Side chain by side chain across a UPF0122 protein

The binder covered a largely helical surface of the UPF0122 protein DCR62_05325, from the Terrabacteria group. That surface mixed aromatic and polar side chains with many acidic ones, and took in the tail of the target chain. The binder was a miniprotein of 83 residues. All structures and outcomes here were computed, and none was measured in an experiment.

Target sequence: MMNQNLEKKNHYNILYSYYQDLLTEKQKEVFENYYFEDYSLSEISLALKVSRNAIWDLLKKVERNLDNYENKLHLYQKNINLNKQLDLLKKYVNPEGLKIIEKIKEME

Starting binder: MTISELVAEYLKAAAAGASEDELRKALEKIYEEWRSMSLDERRAELSRRGGFALAQVLSNPLFKAVQRELRARRERRRRRRRR

A model of the two together, with the target as the first chain:
Amino acid sequence: MMNQNLEKKNHYNILYSYYQDLLTEKQKEVFENYYFEDYSLSEISLALKVSRNAIWDLLKKVERNLDNYENKLHLYQKNINLNKQLDLLKKYVNPEGLKIIEKIKEME
Amino acid sequence: MTISELVAEYLKAAAAGASEDELRKALEKIYEEWRSMSLDERRAELSRRGGFALAQVLSNPLFKAVQRELRARRERRRRRRRR
Repeated sequence: MMNQNLEKKNHYNILYSYYQDLLTEKQKEVFENYYFEDYSLSEISLALKVSRNAIWDLLKKVERNLDNYENKLHLYQKNINLNKQLDLLKKYVNPEGLKIIEKIKEME
Repeated sequence: MTISELVAEYLKAAAAGASEDELRKALEKIYEEWRSMSLDERRAELSRRGGFALAQVLSNPLFKAVQRELRARRERRRRRRRR
């Protein structure tokens, strides 16, 4: 249960980094306060003058949106796969090749 | 130092097996830089190449502990200044 909550927060923080521009301003604000600033639903509710239930519903919609975007676009999965192959490639290249690999990793 | 450079320093230290104290100090630098940034700057950093690494740091339990501690420290300083 605790491990799943930590994995959940890590998961959505990563997806937010890829897909934040596809969210509305309200969705971004609530997500950022909850996930990045670690404010409680009550604190966000008071600050934004919106009920706790509405904040929770909005967060769940954002999570669904982020999962849907990744399921269609795969930006995170593609990054994982690329880095995995680059790490394997390091074994077979000279120092000049290593510089190219590091440059490719910086492009991500 | 940019937040990207601070995150890179943290990740390098973690990979090298740095102590929890060293990791906490690196995360404190990240928190202070993050706090100093405007909302637009924070969003831009998360969107840039490699921004997922920053996003992972923000979810890190040790980072959250550092965030909690430093936030409380600032509240104590604010109360003293009012006097």

The binder faced the target mainly with its third, fourth and fifth helices. Each variant carried one replacement and was compared with the reference, the best design up to that point.

Changing the binder's glutamine 56 to valine lowered predicted affinity. Both side chains lay against the target's Ile14 from the fourth helix, so the contacts did not explain the drop. Valine's poorer fit to helical backbones may have contributed.

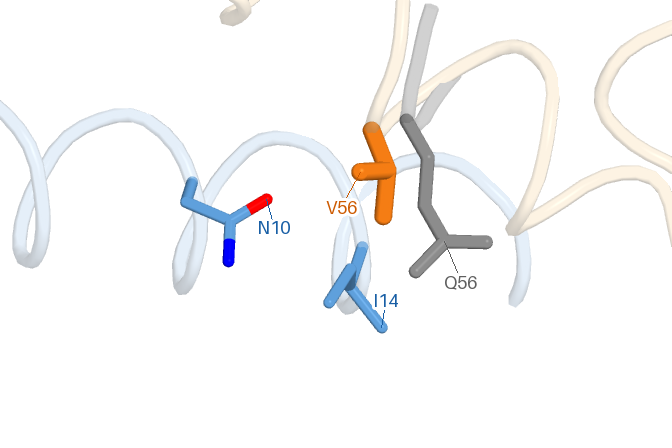
Glutamine 56 to valine near the target's Asn10 and Ile14, with the old side chain gray, the new one orange and target residues blue. Dashes in these pictures mark polar contacts in a single prediction; the discussion ignores those that don't recur across predictions.

With alanine 55 to valine, in the same helix, the modelled interface deteriorated. Alanine had rested on the target's Asn13 and hydrogen-bonded to it through its backbone. Valine touched Asn13 and Ile14 but lost that bond, and neighboring contacts shifted, suggesting that the extra bulk nudged the helix.

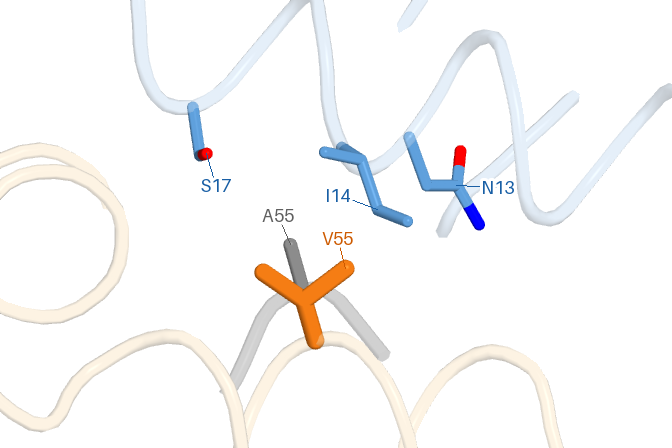
Alanine 55 to valine beside the target's Asn13, Ile14 and Ser17.

Lysine 64 to proline made the binder far less likely to bind, by the model. From the fifth helix, lysine had formed a salt bridge with the target's Asp38 and a hydrogen bond to the backbone of Tyr35. Proline can offer neither and may also have distorted the helix. The complex could no longer be modelled with confidence.

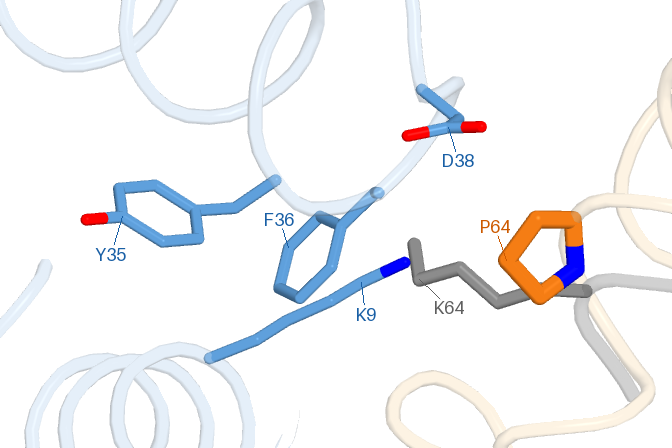
Lysine 64 to proline near the target's Lys9, Tyr35, Phe36 and Asp38.

Predicted affinity was also much lower for leucine 58 to asparagine. Leucine, in the fourth helix, had joined the binder's Trp34 and Leu46 around the target's Phe36. A polar amide probably suited this hydrophobic cluster poorly, and no reliable binding arrangement emerged.

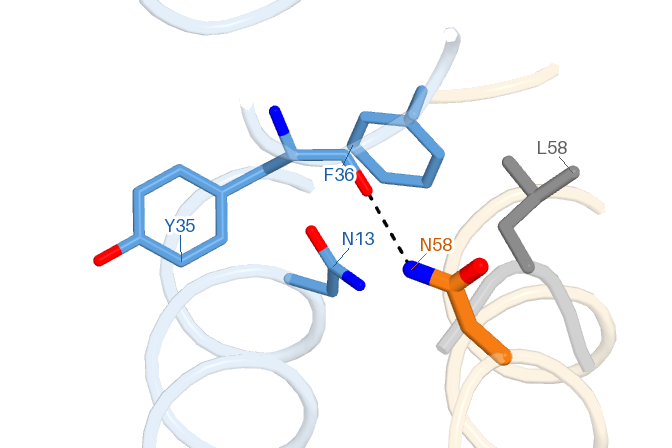
Leucine 58 to asparagine near the target's Asn13, Tyr35 and Phe36.

The variant with alanine 55 to isoleucine was predicted to bind more weakly. Like valine, isoleucine kept touching the target's Asn13 but gave up the backbone hydrogen bond. The binder's Trp34 and Phe52 also left the target's Phe36 and Tyr18, respectively, which again suggested a disturbed fit.

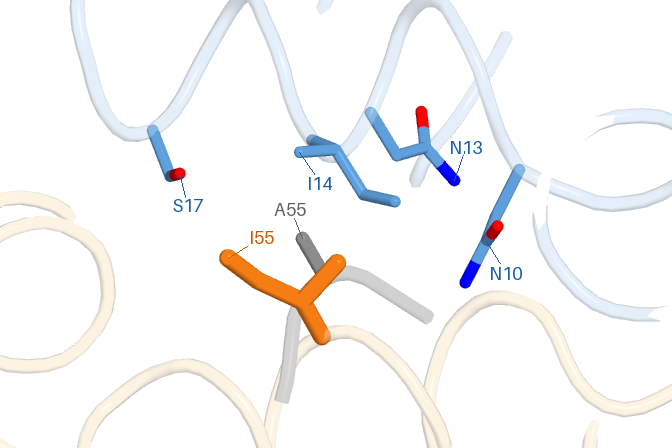
Alanine 55 to isoleucine among the target's Asn10, Asn13, Ile14 and Ser17.

Alanine 55 to tyrosine sharply reduced predicted affinity. Where alanine had nestled against the target's Asn13, there was probably no room for an aromatic ring, and the binder's placement became uncertain.

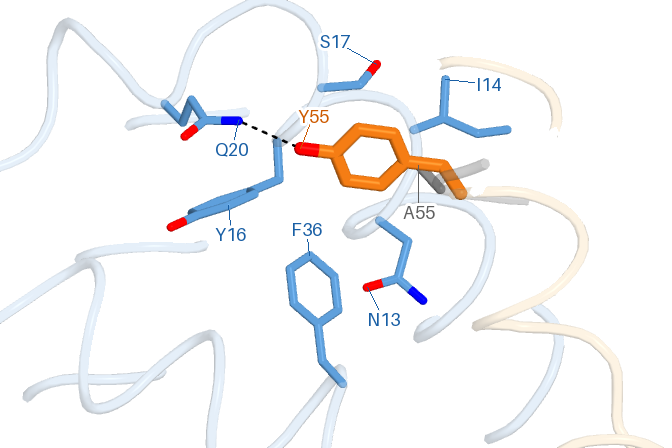
Alanine 55 to tyrosine with the target's Asn13, Ile14, Tyr16, Ser17, Gln20 and Phe36.

Glycine 50 to serine improved the modelled interface, and this variant became the reference. Glycine, early in the fourth helix, had made a backbone-to-backbone hydrogen bond with the target's Glu108, whereas serine had no lasting target contact. The binder's adjacent Arg49, however, gained hydrogen bonds to Asn79 and, through its backbone, to Glu108. The benefit may have been indirect, with the less flexible serine steadying this stretch.

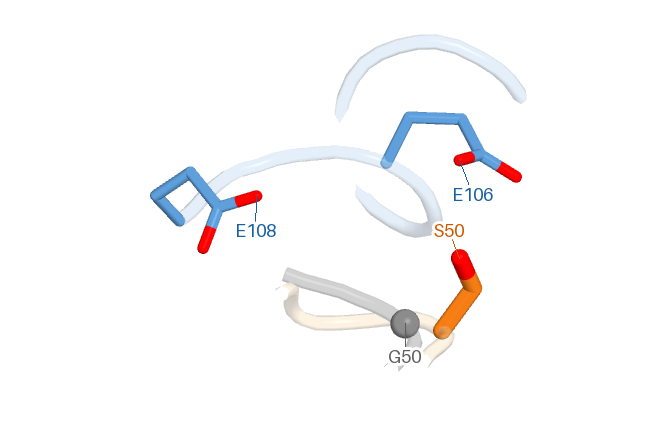
Glycine 50 to serine near the target's Glu106 and Glu108.

On that background, serine 59 to asparagine was predicted to bind much more weakly. Serine had fitted against the target's Lys9, Asn10 and Asn13, hydrogen-bonding to Asn10. Asparagine engaged only Asn13, while the binder's Ala55 lost its bond to that residue and Gln56 left Ile14. The larger amide apparently unsettled the fourth helix's seating.

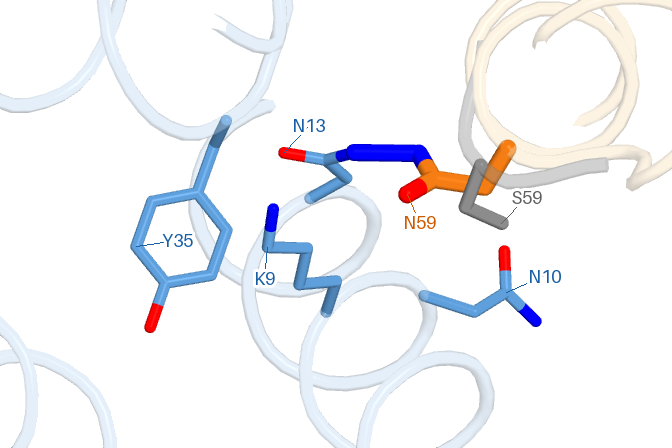
Serine 59 to asparagine beside the target's Lys9, Asn10, Asn13 and Tyr35.

The modelled interface deteriorated greatly with alanine 55 to serine. Serine still touched the target's Asn13, but the backbone hydrogen bond disappeared, as did the contact between the binder's Ser59 and Asn13. Since serine is small, bulk could not be the only constraint here. Alanine's nonpolar character or its preference for helices probably mattered too.

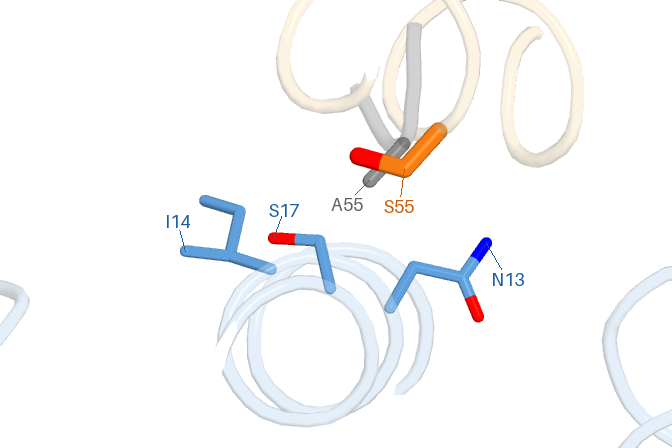
Alanine 55 to serine near the target's Asn13, Ile14 and Ser17.

Glutamine 67 to threonine left predicted affinity far lower. Glutamine had reached from the fifth helix to hydrogen-bond with the backbone of the target's Phe36 and lean on Glu37. Threonine, presumably too short, held no consistent contact, and the binder's Arg71 also came away from Tyr39.

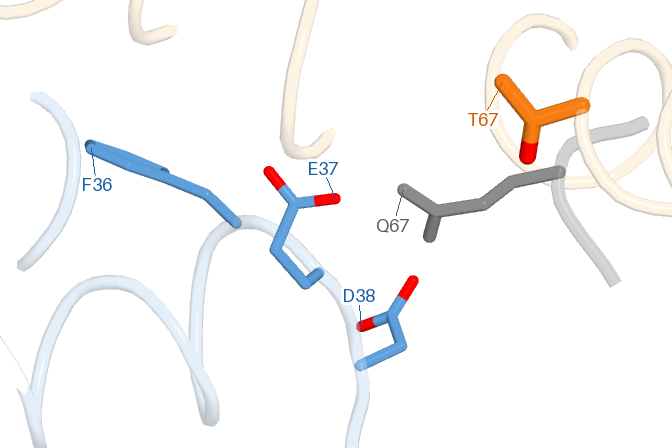
Glutamine 67 to threonine facing the target's Phe36, Glu37 and Asp38.

By the model, alanine 55 to leucine made binding much less likely. Leucine touched the target's Phe36 as well as Asn13, and the binder's Arg68 picked up a salt bridge to Glu43. Yet the backbone bond to Asn13 went, along with Arg49's bonds to the target's Asn79 and Glu108. The added contacts seemed to come at the cost of a close fit.

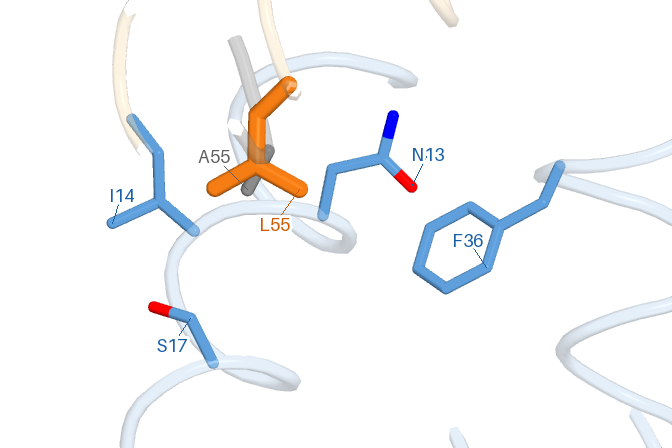
Alanine 55 to leucine among the target's Asn13, Ile14, Ser17 and Phe36.

For arginine 48 to asparagine, predicted affinity fell. From a binder loop, arginine had lain against the target's Glu108, which asparagine did not reliably touch. The binder's Arg49 lost its bonds to Asn79 and Glu108 as well. A long, positive side chain plausibly suited the target's acidic tail better.

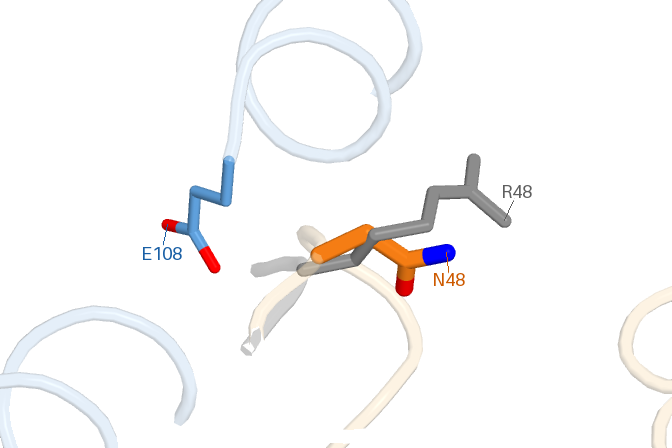
Arginine 48 to asparagine near the target's Glu108.

Phenylalanine 52 to tryptophan left predicted affinity essentially unchanged, so the reference stood. Either ring rested on the target's Tyr18 from the fourth helix, and the larger one found no additional partner.

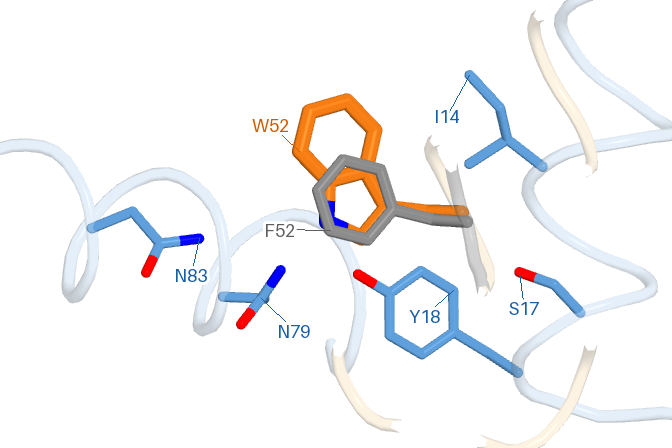
Phenylalanine 52 to tryptophan with the target's Ile14, Ser17, Tyr18, Asn79 and Asn83.

The variant with arginine 43 to serine was far less likely to bind, by the model. This third-helix arginine had formed salt bridges with the target's Glu25 and Glu32 and lain along Gln20 and Lys28, despite sharing the lysine's charge. Serine lacks both the reach and the charge for that job, and the model found no convincing way to dock the binder.

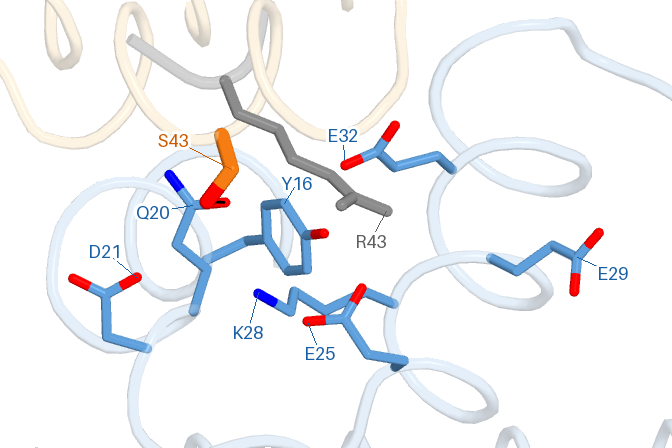
Arginine 43 to serine near the target's Gln20, Glu25, Lys28 and Glu32.

With phenylalanine 52 to valine, the binder was predicted to bind more tightly, and the replacement joined Ser50 in the new reference. Valine kept phenylalanine's contact with the target's Tyr18 and added Ile14, although the binder's Arg49 lost its bond to Asn79. A compact hydrophobic group may have fitted these residues better than either ring.

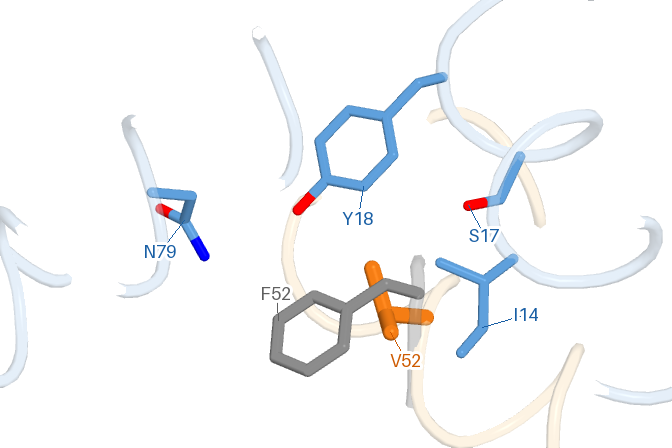
Phenylalanine 52 to valine near the target's Ile14, Ser17, Tyr18 and Asn79.

Arginine 49 to proline made little difference to predicted affinity and was not kept. Arginine had formed a salt bridge with the target's Glu106 and hydrogen bonds to Lys105 and Glu108, while proline simply rested against Glu106, Met107 and Glu108. Those polar links may have been worth little, and proline is often tolerated at the start of a helix, where this residue sat.

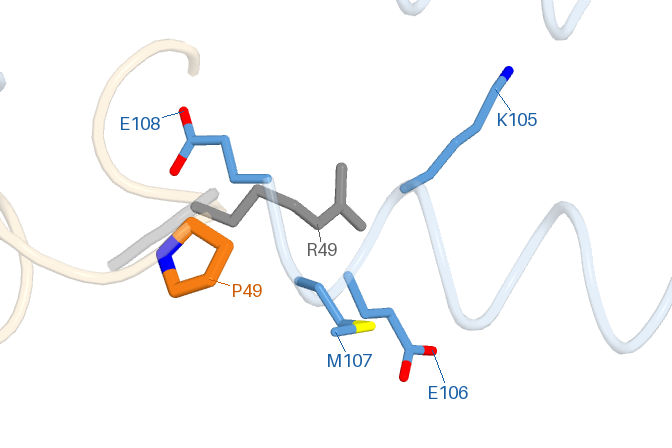
Arginine 49 to proline beside the target's Lys105, Glu106, Met107 and Glu108.

The modelled interface held about level with arginine 82 to serine, which was likewise not carried forward. Neither residue, out in the binder's tail, kept up any contact with the target.

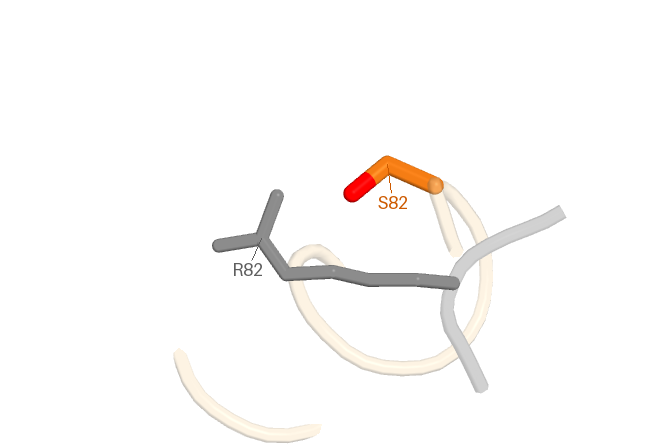
Arginine 82 to serine, with no target residue close enough to be drawn.

The best design overall combined glycine 50 to serine with phenylalanine 52 to valine. It had a confidently modelled interface and was predicted to bind much more tightly than the starting binder.

Final binder: MTISELVAEYLKAAAAGASEDELRKALEKIYEEWRSMSLDERRAELSRRSGVALAQVLSNPLFKAVQRELRARRERRRRRRRR

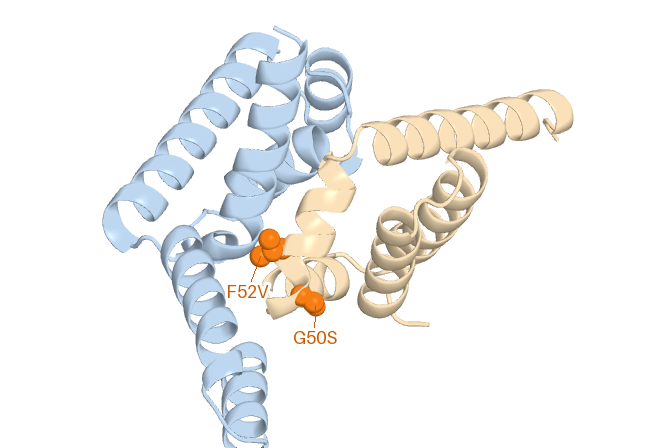
The final complex, with the target pale blue, the binder pale orange and the side chains that differ from the start as orange spheres.

For this target, the predictions favored long polar or positive side chains on the acidic part of the surface: the binder's Arg43 toward Glu25 and Glu32, Lys64 toward Asp38, Gln67 toward the Phe36 backbone, and Arg48 by the tail. They favored a hydrophobic Leu58 against the target's Phe36. The binder's Trp34, Leu46, Arg42 and Arg71 also met Phe36 or Glu37, but were never varied.

Along the target's Asn10, Asn13, Ile14 and Tyr18, the model preferred mostly compact binder residues: valine at 52, alanine at 55 and serine at 59, with glutamine retained at 56 and serine rather than glycine nearby at 50. Positions 49 and 82 tolerated the replacements tried. The predictions argued against added bulk or polarity at 55, a larger residue at 59, a polar one at 58, proline at 64, and shortening the side chains that reached the target's acidic patches from 43, 48 and 67.